# Side-chain requirements of a nanobody designed against YtxJ

The target is YtxJ, a redox-active protein of the bacillithiol system in Bacillaceae.

Target sequence: MPLKQIYEESEFKLILEKESAFLLFKHSLTCPISRGAFDQFTAYLEEHNEINGYYLTVQDSRPLSNFIANHFAIKHESPQIFYIKSGEVKWHTSHGEITKETIEKFTL

Starting nanobody (VHH): QLQLVESGGGLVQAGGSLRLSCTASGSTAAMGWFRQGPGKEREFVAVIVFSNDNTYYVDSVKGRFTISRDNAKNTLYLQMNSLKSEDTAVYYCAAALKDYSDDGYWGKGTRVTVSS

Folding the sequences together gives this model.
Amino acid sequence: MPLKQIYEESEFKLILEKESAFLLFKHSLTCPISRGAFDQFTAYLEEHNEINGYYLTVQDSRPLSNFIANHFAIKHESPQIFYIKSGEVKWHTSHGEITKETIEKFTL
Amino acid sequence: QLQLVESGGGLVQAGGSLRLSCTASGSTAAMGWFRQGPGKEREFVAVIVFSNDNTYYVDSVKGRFTISRDNAKNTLYLQMNSLKSEDTAVYYCAAALKDYSDDGYWGKGTRVTVSS
Repeated sequence: MPLKQIYEESEFKLILEKESAFLLFKHSLTCPISRGAFDQFTAYLEEHNEINGYYLTVQDSRPLSNFIANHFAIKHESPQIFYIKSGEVKWHTSHGEITKETIEKFTL
Repeated sequence: QLQLVESGGGLVQAGGSLRLSCTASGSTAAMGWFRQGPGKEREFVAVIVFSNDNTYYVDSVKGRFTISRDNAKNTLYLQMNSLKSEDTAVYYCAAALKDYSDDGYWGKGTRVTVSS
């Protein structure tokens, strides 16, 4: 399963430079909806070795979470998922819309 | 501080129906149902997104369960039809807050037992 937790802005900037496409998940450890969405995200990645997944937790990495919202000009939410290609957000969604089905649909 | 009050659990025969309710004390961005069966991890069942009323379900309940809401009462419902013994679980209401909060809330759960 190609999933890695990231913590710092420098890690995210390196991913932006090196990866043509990837998924990024903002997770909250204290939110039930985020736990459910995270399980959907990991289920997707278990079936899709062709794309790398990254996540942060807002508890461990608030500054990185804020950087991402400012960098893309997309309001922070958790749970929140981003599909990023060539440094641009091609799709993002949040909360209950994060399912294996929707990730499959919008990463085609 | 958000409170979630669940009701509607009980004992029901296989093939029967049950309706769960959950009342929230304030505004939420999304609400959903989770369940924990005997000896199992808590699993996602269904969610409704309040901005567009889109609904999503785990595959094992599609076609049998319907999530809905009454916005005027801040109440979430789960209509459970064609119940099976594997639906036996404690059902938890869950919510995500509307206002940039990274926190969410669980209800205390309501027990559903499906007997033959």

The site on YtxJ combines helical residues, including Pro32, Ile33, Gly36 and Arg62, with loops around Ser28–Cys31, Lys75–Ser78 and His95–Thr99. Numbering is sequential along each chain and follows no antibody scheme. All structures and effects on binding described here are computed predictions, not measurements.

## 1. A96L + D99R

With these mutations in the third complementarity-determining region (CDR3), the nanobody is more likely to bind than the starting design, by the model. Binder Ala96 rests against target Ile33, whereas the larger leucine also reaches Cys31 and His95. Binder Asp99 has no stable partner, but arginine forms a salt bridge with target Glu77 and a backbone hydrogen bond to His95. Fuller packing and complementary charge may both contribute, and both mutations are carried forward.

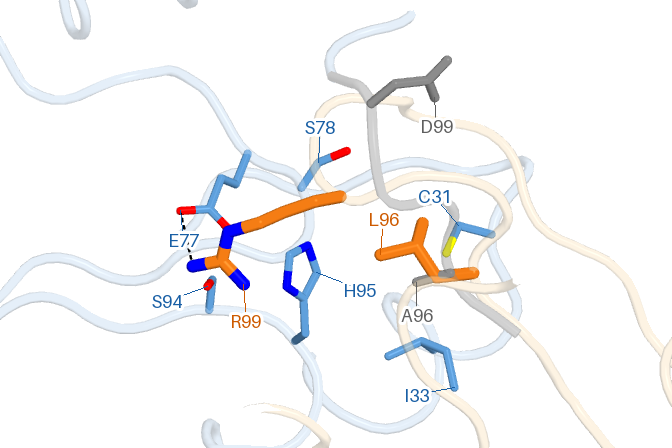
A96L + D99R near target Cys31, Ile33, Glu77 and His95, with old side chains gray, new ones orange and target residues blue. These views use one predicted model apiece and draw its polar contacts as dashes; a bond that most other predictions lack is treated as absent in the text.

## 2. V49I + L96A + R99P

The model rates this mutant less likely to bind than the best design so far, and it is dropped. It cannot be placed reliably on the target, so only the old contacts guide interpretation. The binder gives up the leucine and arginine just gained, while Val49, which lies against target Gly96 and Glu97, becomes bulkier. Proline may also constrain CDR3.

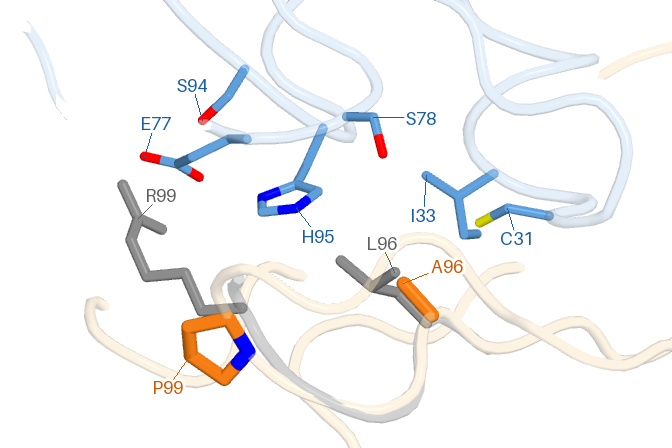
L96A + R99P with target Cys31, Ile33, Glu77 and His95.

## 3. V47Q + A95M

Predicted binding becomes far less likely, and neither mutation is kept. Binder Val47 sits against target Gly96, and binder Ala95 grazes target Pro32 and Ile33. No dependable complex emerges, but a polar glutamine and a long methionine may be hard to accommodate where compact, nonpolar residues fit.

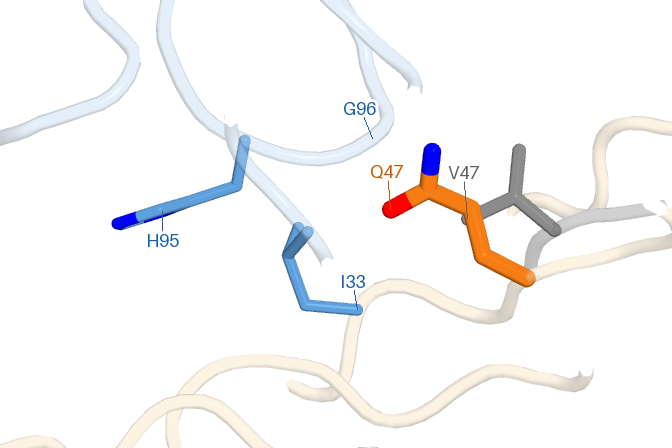
V47Q beside target Ile33, His95 and Gly96.

## 4. T28A + A30D + N52D

This mutant is more likely to bind, by the model, and becomes the best design so far. In CDR1, Ala30 only brushes target Ile33 and His95, whereas aspartate accepts a hydrogen bond from the backbone of target Gly96. Binder position 28 has no lasting contact in either form, and position 52 loses a marginal one with target Glu97. Binder Phe34, Phe44 and Tyr56 gain packing. The new hydrogen bond is a plausible cause, although its effect is not isolated.

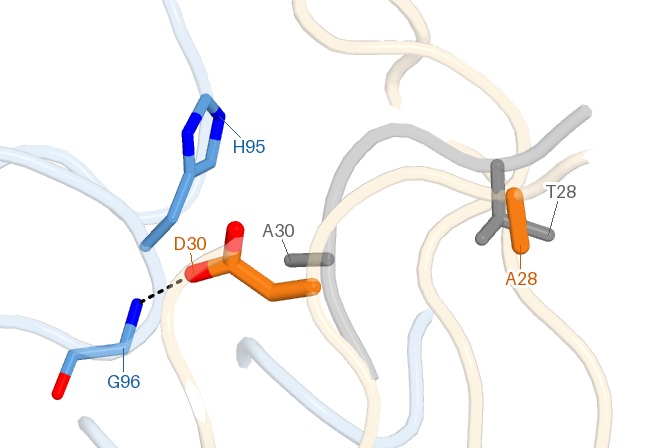
A30D + T28A with target His95 and Gly96.

## 5. L97E

The modelled likelihood of binding rises, and the mutation is retained. Neither leucine nor glutamate at this CDR3 position engages the target consistently, and binder Tyr56 loses its contact with target Gly96. The contacts do not explain the gain.

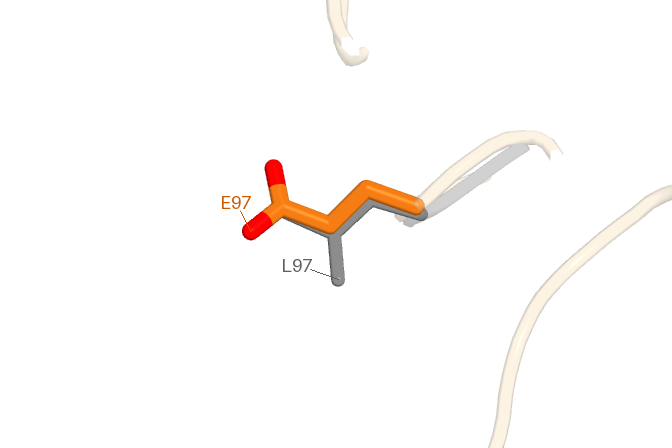
L97E, with no target residue near enough to draw.

## 6. L96Y + D103N

By the model, this pair leaves the nanobody far less likely to bind, and it is discarded. Binder Tyr96 preserves the packing against target Cys31, Ile33 and His95 and adds a hydrogen bond to the Ser78 backbone. Binder Asn103, like the aspartate, hydrogen-bonds to target Thr30. Apart from binder Asp30 parting from target Ile33, little is visibly lost, so any cost from the ring's bulk or the missing charge remains conjecture.

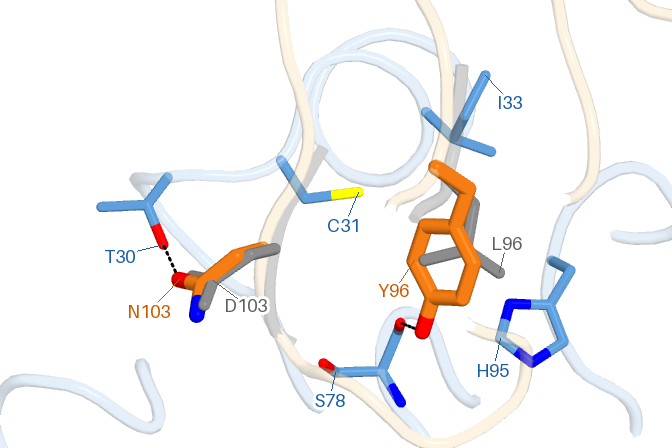
L96Y + D103N among target Thr30, Cys31, Ile33, Ser78 and His95.

## 7. F50L + K98G

The mutant is predicted to be more likely to bind, and both mutations join the best design so far. Neither position 50 in CDR2 nor position 98 in CDR3 has a persistent target contact, before or after. Glycine might let the loop bend more easily beside binder Arg99, but the contacts themselves offer no explanation.

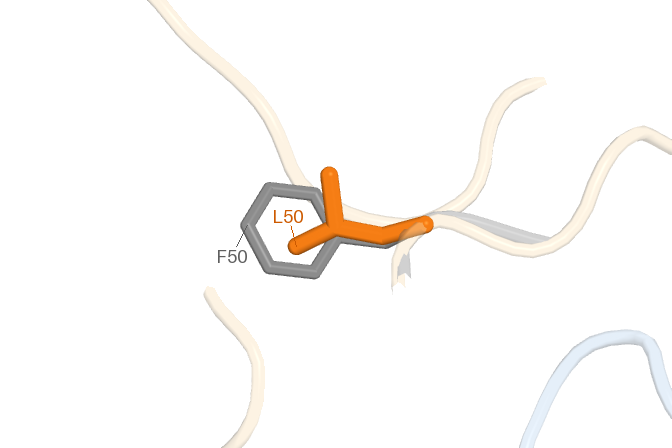
F50L, with no target residue within drawing distance.

## 8. R99L

This single mutation makes binding far less likely in the model, so arginine stays. Binder Arg99 pairs with target Glu77 and makes a backbone hydrogen bond to His95. Leucine cannot replace the charged interaction, which probably explains why the mutant finds no convincing position on the target.

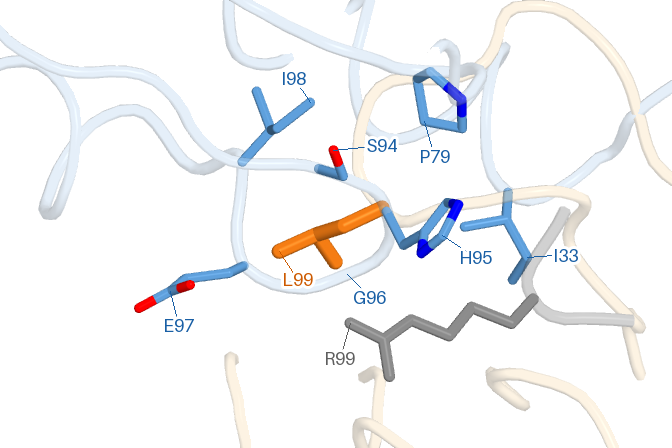
R99L laid onto the earlier design's pose, near target Ile33, Pro79, Ser94 and His95.

## 9. V49I + Y56R + G104Y

The model judges this combination far less likely to bind, and it is set aside. Its placement is uncertain. In the best design so far, binder Val49 touches target Gly96, binder Tyr56 spreads over target Gly96, Glu97, Thr99 and Thr102, and binder Gly104 hydrogen-bonds to target Thr30, backbone to backbone. Removing the aromatic surface or crowding that close backbone approach could each be damaging.

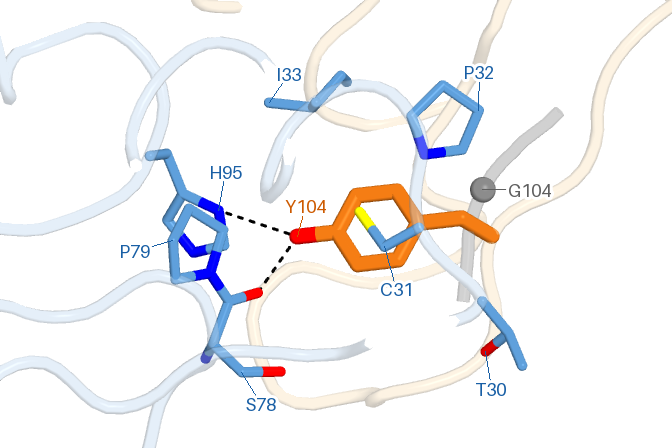
G104Y near target Thr30, Cys31, Pro32 and Ile33.

## 10. D30T + Y56L

The mutant is far less likely to bind, by the model, and is not retained. With no trustworthy arrangement of the chains, its new contacts are unknown. Threonine may fail to reproduce the hydrogen bond from binder Asp30 to target Gly96, and leucine may cover less of the neighbouring surface than the ring of binder Tyr56.

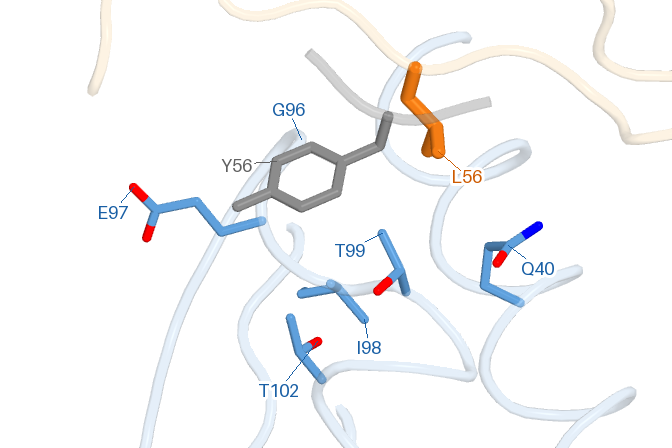
Y56L with target Gly96, Glu97, Thr99 and Thr102.

## 11. L96E + S101R + Y105F

The computed likelihood of binding falls sharply, and the mutations are rejected. Binder Glu96 still lies against target Ile33 and His95, and even hydrogen-bonds to the histidine, but a charge beside the nonpolar isoleucine is probably costly. Binder positions 101 and 105 keep their glancing contacts with target Ser78 and Pro32, respectively. Elsewhere, binder Lys62 loses a salt bridge to target Glu101, and binder Asp52 approaches the like-charged target Glu97.

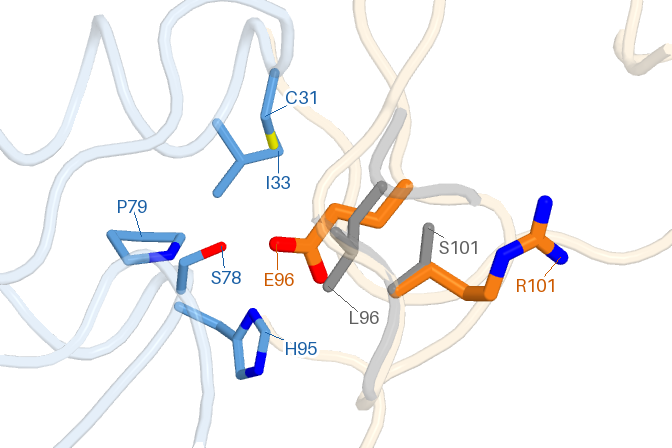
L96E + S101R near target Ile33, Ser78 and His95.

## 12. D30M + Y105W

These mutations make the nanobody far less likely to bind, according to the model, and are left behind. Binder Met30 packs against target Ile33 and His95 but forfeits the aspartate's hydrogen bond to Gly96. Binder Trp105, like the tyrosine, merely skims target Pro32. Binder Phe44, Val49 and Tyr56 all lose packing, suggesting that the added bulk shifts how the nanobody sits.

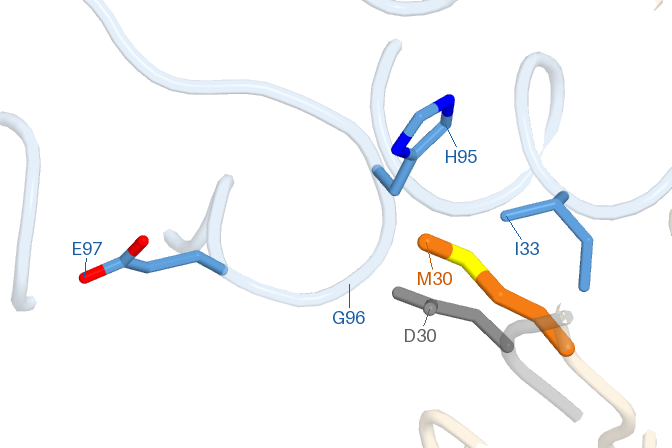
D30M beside target Ile33, His95, Gly96 and Glu97.

## 13. G32D + Y100A

Binding is predicted to be far less likely, so the best design so far stands. No well-defined complex is obtained. Alanine removes the ring that binder Tyr100 lays against target Lys75 and Glu77, while aspartate adds size and charge where binder Gly32 just meets target Ile33. Either change could be responsible.

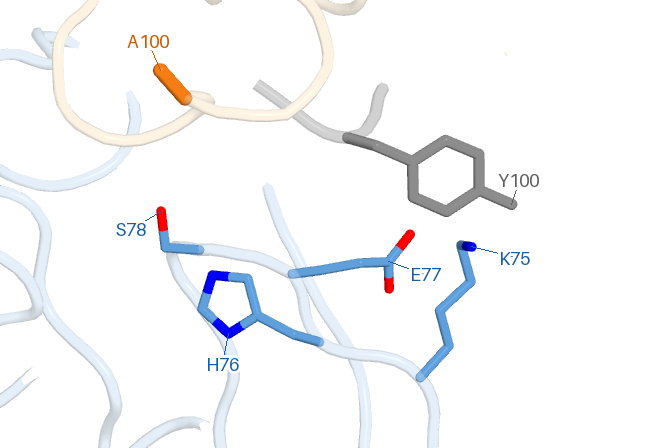
Y100A laid onto the earlier design's pose, with target Lys75, His76, Glu77 and Ser78.

## 14. D103E + G104S

By the model, the mutant is far less likely to bind, and it goes no further. Binder Asp103 and Gly104 both hydrogen-bond to target Thr30, the glycine through its backbone. Although the substitutions are chemically modest, no reliable binding geometry remains, which suggests that this segment has little room for larger residues.

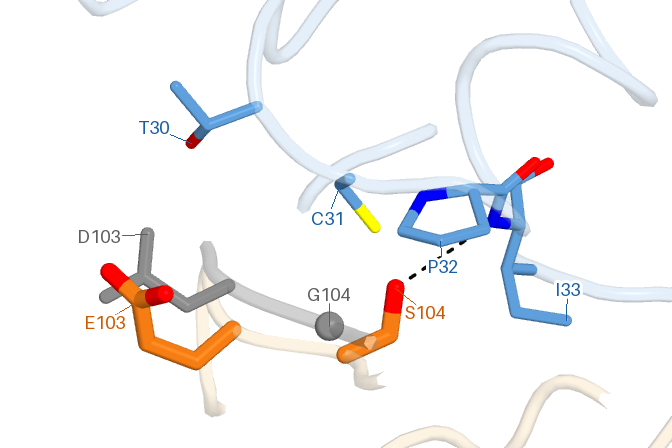
G104S + D103E near target Thr30, Cys31, Pro32 and Ile33.

## 15. R99G

Glycine here makes modelled binding far less likely and is not adopted. The salt bridge to target Glu77 and the backbone hydrogen bond to His95 disappear, and binder Tyr100 also loses contact with that glutamate. Together with R99L, this points to a need for arginine's charge and reach, which neither hydrophobicity nor flexibility replaces.

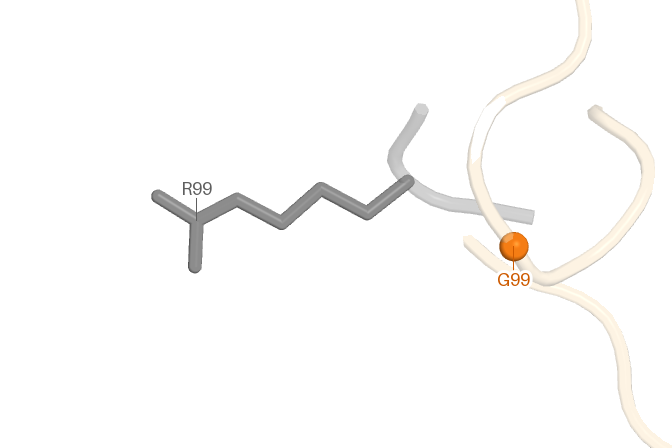
R99G, with the old binder laid onto the new pose and no target residue close enough to draw.

## 16. Y100D + D102S + D103H

The model finds this mutant far less likely to bind, and it is discarded. Binder Asp100 trades aromatic packing for a salt bridge with target Lys75, and binder His103 still hydrogen-bonds to target Thr30. Binder Ser102 keeps the bonds to target Ser28, Thr30 and Ser78 but loses the Arg62 salt bridge, the His76 hydrogen bond and the Val58 packing. Binder Arg99 also loses its pairing with target Glu77. These losses appear to outweigh the new salt bridge.

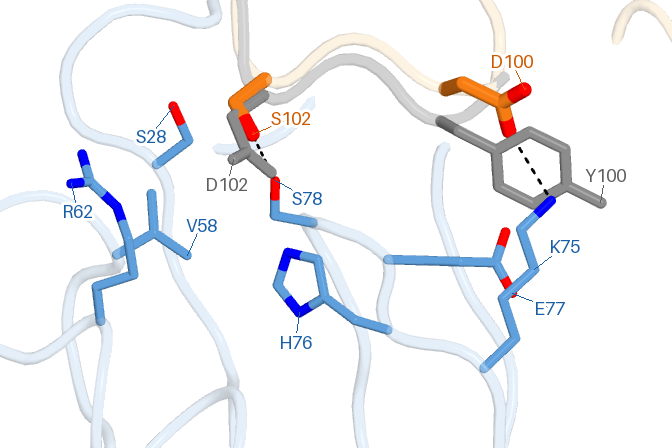
D102S + Y100D among target Val58, Arg62, Lys75, His76, Glu77 and Ser78.

## 17. D102H

With histidine here, the nanobody is far less likely to bind, by the model, so aspartate is kept. Backbone hydrogen bonds to target Ser28 and Thr30 survive, but the Arg62 salt bridge, the hydrogen bonds to His76 and Ser78, and the Val58 packing all vanish. Because the mutation is made alone, it gives good grounds to infer that this pocket prefers a small, negatively charged side chain.

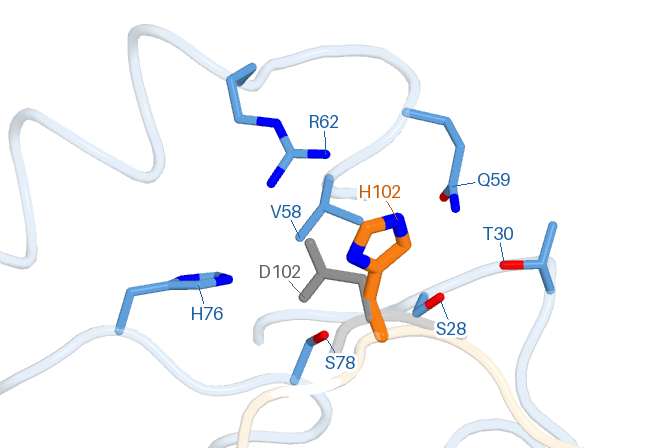
D102H surrounded by target Ser28, Thr30, Val58, Arg62, His76 and Ser78.

## The resulting design and the preferences of YtxJ

The best design overall is mutant 7, which carries T28A + A30D + F50L + N52D + A96L + L97E + K98G + D99R. Its interface is predicted with confidence, and by the model it is far more likely to bind than the starting design.

Final sequence: QLQLVESGGGLVQAGGSLRLSCTASGSAADMGWFRQGPGKEREFVAVIVLSDDNTYYVDSVKGRFTISRDNAKNTLYLQMNSLKSEDTAVYYCAALEGRYSDDGYWGKGTRVTVSS

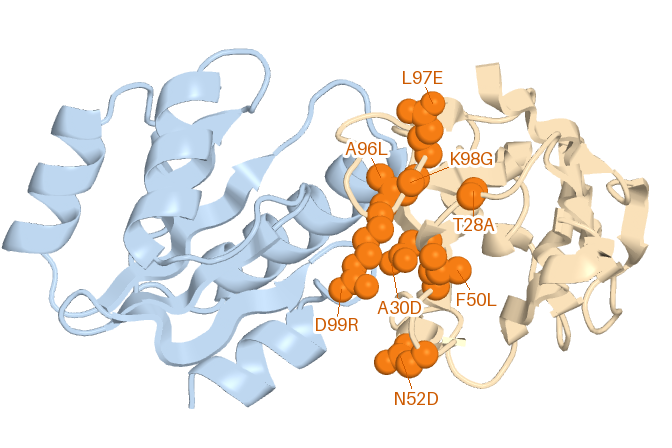
The final complex, with the target pale blue, the binder pale orange and side chains that differ from the start as orange spheres.

The predictions favor an interface anchored by complementary charges in CDR3. Single mutations most directly support binder Arg99, facing target Glu77, and binder Asp102, held by target Arg62, His76 and Ser78. Binder Glu97 is also favored on its own, although no contact explains why.

Evidence from combined mutations is less certain. In CDR3, it favors a medium-sized hydrophobic residue, Leu96, against target Ile33 and His95, an aromatic ring at position 100 against target Lys75 and Glu77, and the compact Asp103–Gly104 pair beside target Thr30. Around target Gly96, it favors a hydrogen-bond acceptor at binder position 30, valines at 47 and 49, and tyrosine at 56. Binder Phe34 and Trp106 cover target Pro32 but are not varied.

The predictions argue against removing either anchoring charge and, more tentatively, against placing charge or a large ring at binder position 96 or enlarging binder Gly32, Ala95 or Gly104. An added hydrogen bond or salt bridge is no assurance of better predicted binding, particularly when existing interactions are lost in exchange.